Engineer: The site on this DUF4352 domain-containing protein from Eubacteriales is mostly beta strand, with hydrophobic side chains among charged ones. How does a nanobody satisfy that mixture along with the exposed backbone?

The target: MLEKVGFELGEKKYVCISVRSTNGKPFDVTSAKYVLRNGEQEENLGTCEIMQKSDTETLLSALIQPMIKGGSYTLEFTYEIPPEILKHEVRIYVS

The starting nanobody: QVQLVESGGGLVQAGGSLRLSCAASGITTRLYSMAWYRQDPGKQRALVARIYGENIMIYDDSVKGRFTISRDNAKNTVHLQMNSLKPEDTAVYYCNAYDDVTDEEYWGQGTQVTVSS

Co-folded model of the target and the binder:
């Protein structure tokens, strides 16, 4: 289920996702990046902070400040758990 | 009728920790989001942290790395682990929940957190 995260225009906040092992096996995220898009326009991008909470849970954090009102924003996380490259998308609404 | 009940507030010295908890009753479905807000005297409530589902979180810049929001959807409970507390963290903290199916927002009564130097 795709969650829609709310911002007020001008807010600068961390958006964090939790990546969890579904089979109890340990994993490492070796890299993570994010892209904030408004429609097709890339408004902001960068490297995520990676915080390993446990052998089976890692937090990925992106600091964003959407500058345009509306509901066209997506925040895409791309992260590596070698040999896999994985993606997660968060929808953002700016009021 | 939905009720949010906070617990875990109190008086603590700077550098200490508190864990706030909030339980929702009167609802059997998953709440879309749950959150903690704070209110300083004479000011509007401000978002501290919000969690969507179990794995998408928003943190205010001032608490990132010190506070951790989590929730147990099976129990409709939300927690705020507050570490490395500072005197400026002193405020009334309110639990908030949003049900996107009904477009209803719910608030708790608040719990006082006081951090002494």
């Amino acid at each position: 289920m795709l969650e829609k995260v709310g911002f007020e225009l001008g807010e600068k906040k961390y958006v964090c996702i939790s990546v969890r092992s579904t089979n109890g096996k340990p994993f490492d995220v070796t890299s993570a990046k994010y892209v904030l898009r408004n429609g097709e326009q890339e408004e902001n991008l960068g490297t995520c902070e990676i915080m390993q909470k446990s052998d089976t849970e890692t937090l990925l954090s992106a600091l964003i400040q959407p500058m345009i009102k509306g509901g066209s924003y997506t925040l895409e996380f791309t992260y590596e758990i070698p040999p896999e490259i994985l993606k997660h998308e968060v929808r953002i609404y700016v009021s | 009728q939905v009720q949010l009940v906070e617990s875990g507030g109190g008086l603590v010295q700077a550098g200490g920790s508190l864990r706030l908890s909030c339980a929702a009753s009167g609802i059997t479905t998953r709440l879309y989001s749950m959150a903690w807000y704070r209110q300083d005297p004479g000011k509007q409530r401000a978002l501290v942290a919000r969690i969507y589902g179990e794995n998408i979180m928003i943190y205010d810049d001032s608490v990132k790395g010190r506070f951790t929001i989590s929730r147990d959807n099976a129990k409709n409970t939300v927690h705020l682990q507050m570490n490395s507390l500072k005197p400026e963290d002193t405020a009334v903290y309110y639990c908030n929940a949003y049900d996107d199916v009904t477009d209803e927002e719910y608030w708790g009564q608040g719990t006082q957190v006081t951090v002494s130097s």

Analyst: Every structure and outcome here is a computed prediction, not an assay result. Numbering is sequential along each chain, not an antibody scheme. Initially, the binder's CDR2 pairs backbone to backbone with a target strand: N55 with S18, M57 with C16, and Y59 with Y14.

Engineer: Would Y52R+I58R, both in CDR2, be a predicted gain or loss for binding?

Analyst: A large loss, with no reliable pose. Y52 rests on target E3 and V5 and hydrogen-bonds to G6's backbone; I58 lies against target V5, K13 and V15. Arginines may suit those valines poorly.

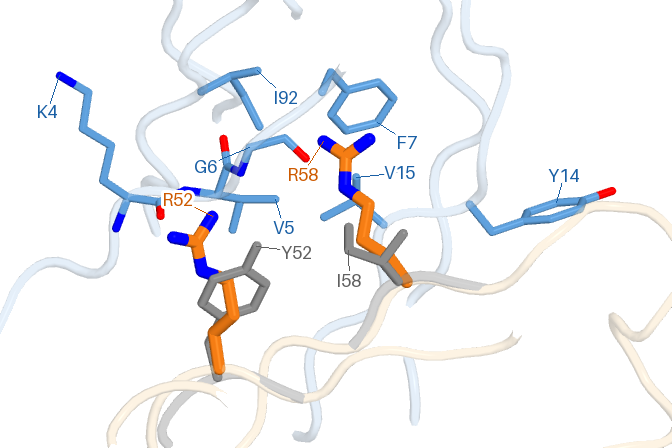
Y52R+I58R on the earlier pose near target V5, G6 and V15, with old side chains gray, new ones orange and target residues blue. Throughout, dashed lines are the polar contacts of just the one model drawn; the text counts only contacts that most of the models share.

Engineer: Categorise I56L+M57I: is it predicted to enhance or reduce affinity?

Analyst: Strongly affinity-reducing; the model cannot place it confidently. I56 contacts target E3 and V90, and M57 covers target C16. Both replacements stay hydrophobic, so shape may matter.

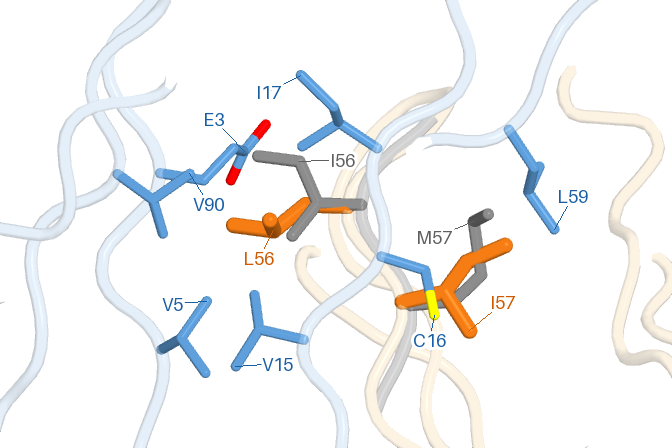
I56L+M57I on the earlier pose near target E3, C16 and V90.

Engineer: Does N55M+I56F improve predicted binding, or is it a liability?

Analyst: A serious liability, leaving no dependable pose. Larger side chains might crowd N55's pairing with target S18 or I56's spot beside target V90.

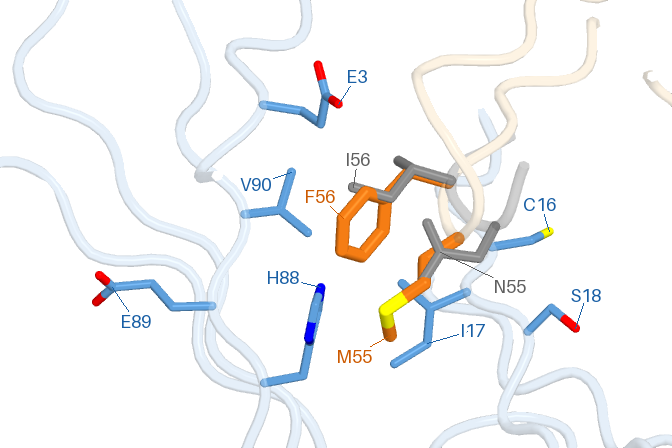
N55M+I56F on the earlier pose near target S18 and V90.

Engineer: Is Y32Q+I56Y+I58L+Y59R a predicted upgrade or downgrade?

Analyst: A steep downgrade, with no settled placement. Y32, in CDR1, hydrogen-bonds to target K4's backbone, and the other positions supply CDR2 packing. No single mutation can be blamed.

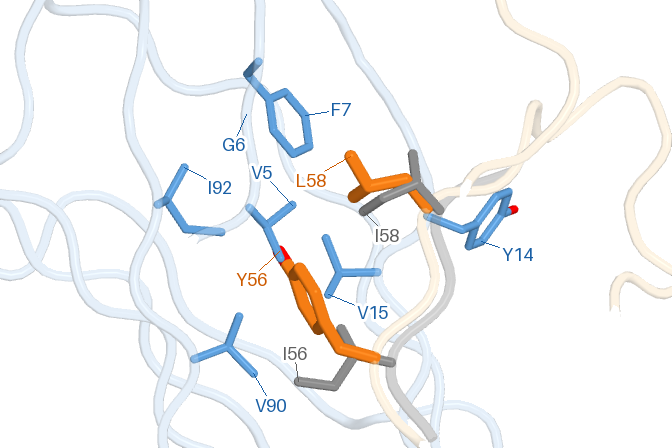
I56Y and I58L on the earlier pose near target V5, V15 and V90.

Engineer: What does R30I+Y59D do to predicted affinity?

Analyst: Lowers it sharply, and the pose becomes uncertain. Isoleucine cannot make CDR1 R30's salt bridge with target E3, and aspartate lacks the ring Y59 lays against target C16. Either could matter.

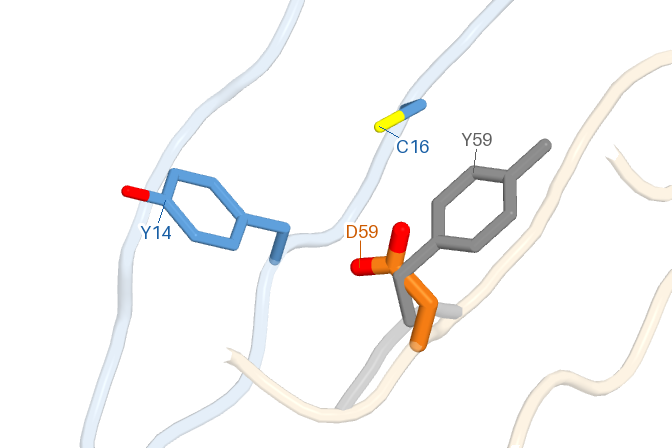
Y59D on the earlier pose near target Y14 and C16.

Engineer: Would Y32K+I58T be a gain or a loss in the model?

Analyst: A gain, and it becomes the running best. K32 retains the hydrogen bond to target K4's backbone. T58 keeps contact with target K13 and V15 but leaves V5. Threonine is branched like isoleucine, yet smaller and more polar, perhaps suiting a spot beside lysine. Neither mutation is tested alone.

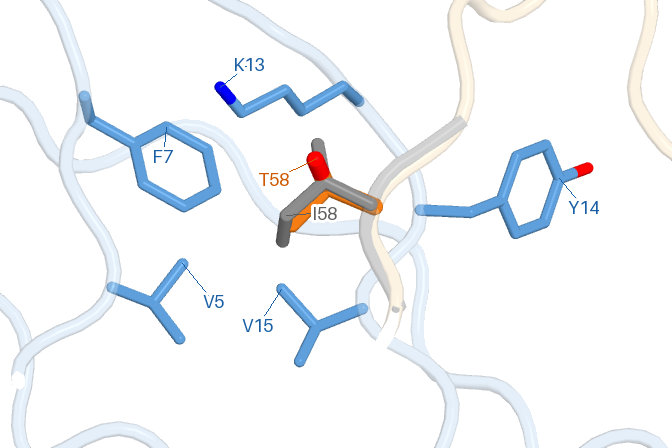
I58T near target V5, K13 and V15.

Engineer: How does the model categorise E54D+T58A?

Analyst: Strongly affinity-reducing. E54's backbone hydrogen bond to target R20 fades to a glancing contact. A58 loses the packing on target K13 and V15 and only brushes V5 and Y14, suggesting alanine is too small.

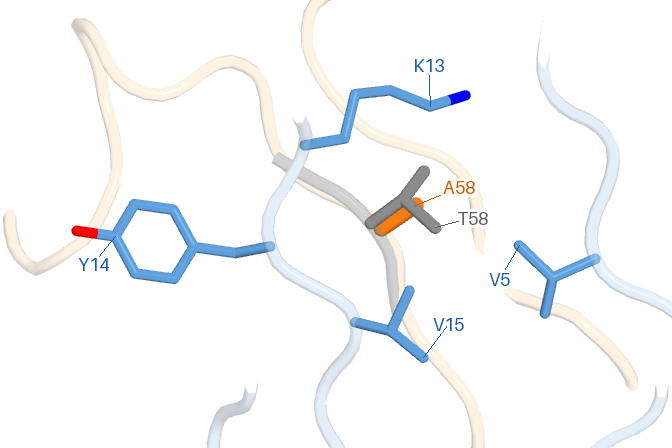
T58A near target V5, K13, Y14 and V15.

Engineer: Does Y52E+N55F+I56F+T58V improve modelled binding, or is it a liability?

Analyst: A major liability, without a trustworthy pose. Y52's ring leaves target V5, T58 loses its hydroxyl, and phenylalanines arrive where the binder meets target S18 and V90. Crowding is one possibility.

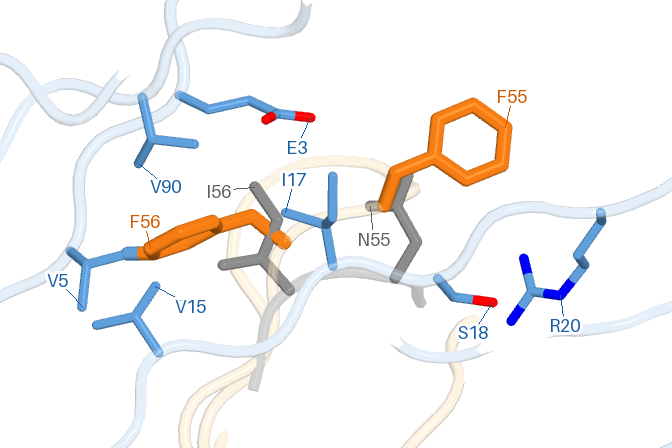
N55F and I56F near target S18, R20 and V90.

Engineer: Is G53Y+Y59R an expected upgrade or downgrade?

Analyst: A large downgrade; no convincing complex emerges. G53, in CDR2, only grazes target E3 and may lack room for a ring, while Y59 gives up its aromatic contact with target C16.

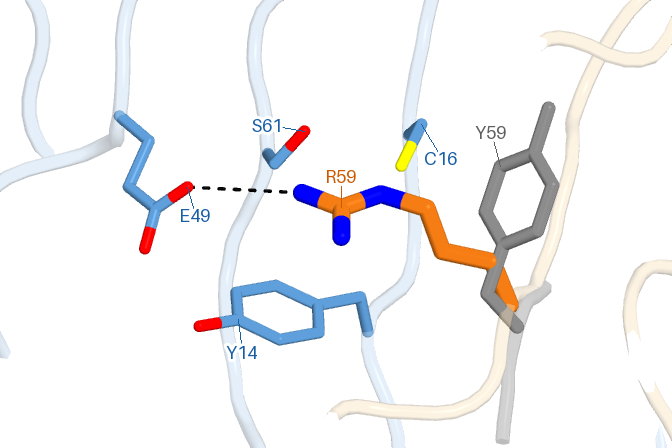
Y59R near target Y14, C16 and E49.

Engineer: What does Y52K+Y59R do to computed affinity?

Analyst: Lowers it greatly, with no reliable placement. The tyrosines against target V5 and C16 both become flexible cations, probably poor partners for those nonpolar side chains.

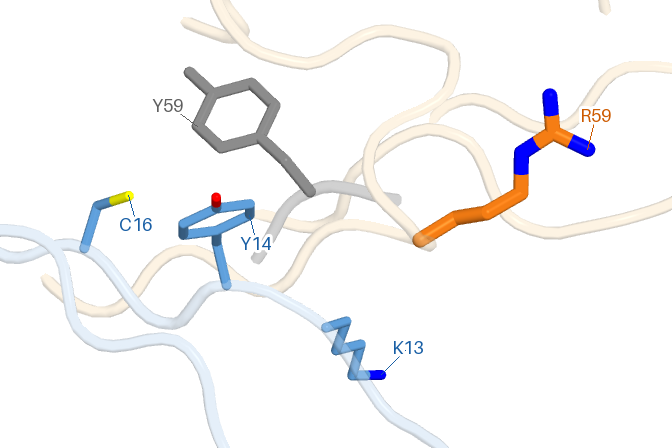
Y59R on the earlier pose near target K13, Y14 and C16.

Engineer: Would I56R+Y59F be a predicted gain or loss?

Analyst: A heavy loss, and the pose is unresolved. Y59F keeps the ring that meets target C16, whereas I56R puts charge by target V90. Arginine seems the likelier cause, though the missing hydroxyl could matter.

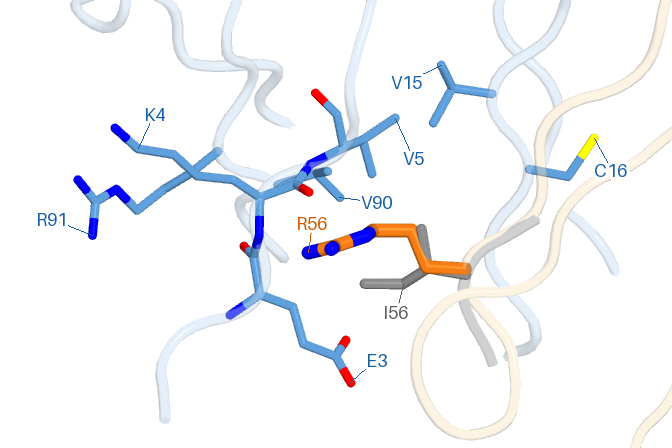
I56R on the earlier pose near target E3, V5 and V90.

Engineer: Which predicted category fits K32Y+N55D+M57T+T58L?

Analyst: Strongly affinity-reducing, with no firm pose. Position 32 regains its starting residue, but the stretch along target S18, C16 and V15 acquires a charge, loses methionine's reach and changes branching. Those effects are inseparable here.

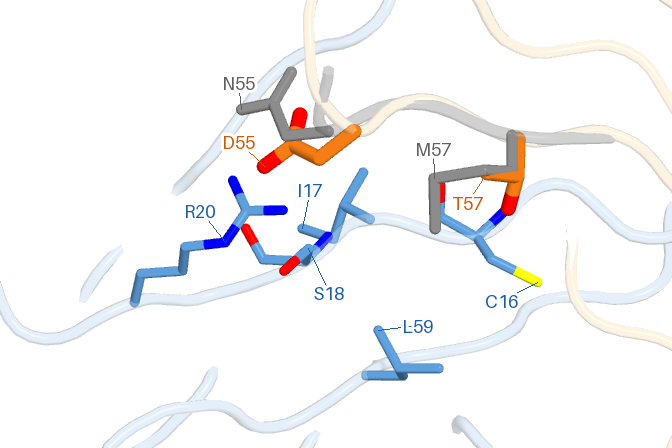
N55D and M57T on the earlier pose near target C16, S18 and R20.

Engineer: Does R30P+Y52R+I56T+Y59G improve predicted binding, or is it a liability?

Analyst: A severe liability; placement is uncertain. R30 has no persistent contact in the running best, but the other mutations alter packing against target V5, V90 and C16. Glycine may also loosen the paired strand.

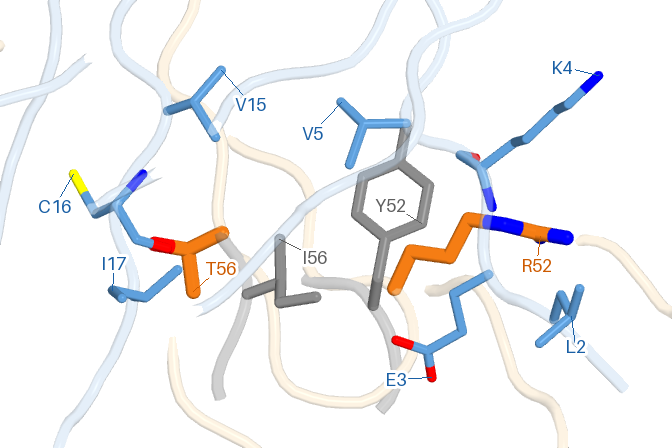
Y52R and I56T on the earlier pose near target E3, V5 and V15.

Engineer: Is R30Y+G53S+E54Q+D100E a modelled upgrade or downgrade?

Analyst: An upgrade, and the new running best. Y30 makes no lasting contact, S53 still grazes target E3, and E100, in CDR3, now brushes target M1. Position 54 loses its hydrogen bond to target R20, and M57 its packing on target C16. These contacts don't explain the gain.

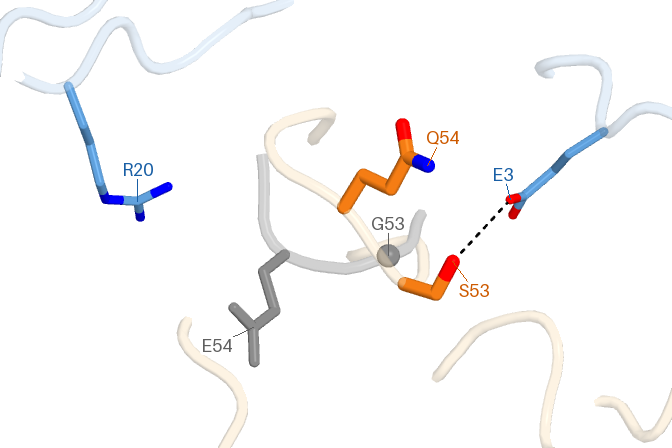
G53S and E54Q near target E3 and R20.

Engineer: What does Y52R+S53F+N55S+E100D do to expected affinity?

Analyst: Lowers it sharply, leaving no credible pose. Y52's ring leaves target E3 and V5, position 53 grows bulky, and N55, now hydrogen-bonded to target R20, shrinks. E100 has little contact to lose. Y52R recurs in losing rounds, though never alone.

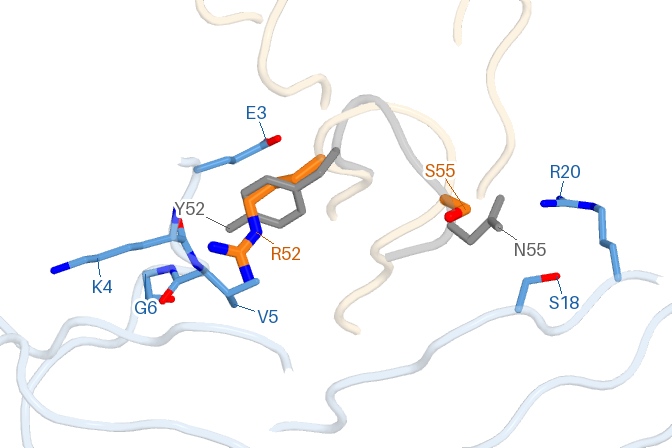
Y52R and N55S on the earlier pose near target V5, G6, S18 and R20.

Engineer: Would K32Y+N55S be a predicted gain or loss?

Analyst: A gain, so it becomes the running best. K32 only skims target E3 and K4, and Y32 has no stable contact. S55 keeps the backbone pairing with target S18 but drops the packing there and the bond to R20. Meanwhile I56 regains contact with target E3, and M57 with target C16. Perhaps serine lets the strand settle, though K32Y may contribute. Both mutations appear in earlier losses, so context matters.

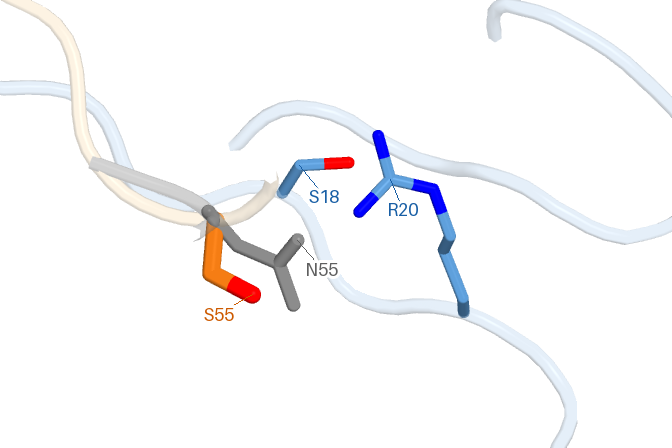
N55S near target S18 and R20.

Engineer: How would the model categorise Y52L+S55D?

Analyst: Strongly affinity-reducing, with no dependable pose. Leucine could cover target V5 but lacks a hydroxyl to offer target G6. Aspartate adds charge where S55 pairs with target S18, and nearby target R20 evidently doesn't rescue the combination.

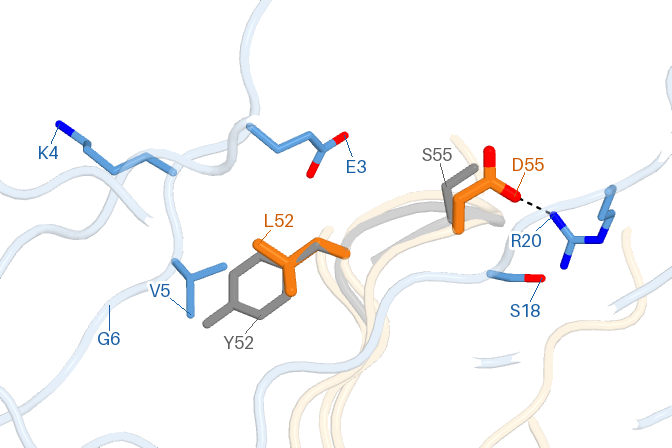
Y52L+S55D on the earlier pose near target V5, G6, S18 and R20.

Engineer: Which design is best overall?

Analyst: The one carrying R30Y+G53S+E54Q+N55S+I58T+D100E, with position 32 back to tyrosine. Its predicted binding is far better than the start's, and its modelled interface is confident.

The final sequence: QVQLVESGGGLVQAGGSLRLSCAASGITTYLYSMAWYRQDPGKQRALVARIYSQSIMTYDDSVKGRFTISRDNAKNTVHLQMNSLKPEDTAVYYCNAYDEVTDEEYWGQGTQVTVSS

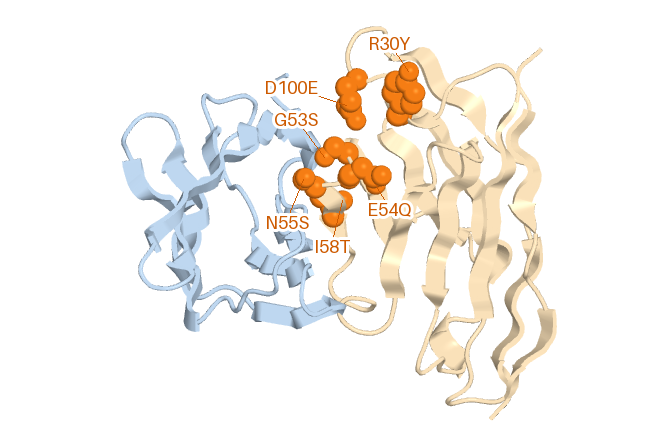
The whole final complex, target pale blue and binder pale orange, with side chains that differ from the start as orange spheres.

Engineer: What does this target want from a binder?

Analyst: The predictions favor a CDR2 strand whose positions 55, 57 and 59 pair with the backbone of target S18, C16 and Y14, with Q54's backbone bonding to target R20. They favor tyrosine at 52 for target V5 and G6, small neutral residues at 53 and 55, isoleucine at 56 by target E3, methionine and tyrosine at 57 and 59 over target C16, and threonine at 58 against target K13 and V15.

The binder's framework, never varied, contributes too. L47 meets target K13, D61 meets Y14 and L63, and T68 hydrogen-bonds to K53. Binder K64 rests on target Y14 and C16, forms a salt bridge with E49 and hydrogen-bonds to S61.

The predictions argue against new charges or bulky rings along CDR2, trimming 58 to alanine, and replacing Y52, I56, M57 or Y59, even conservatively. Because every round combines mutations, these preferences remain inferences.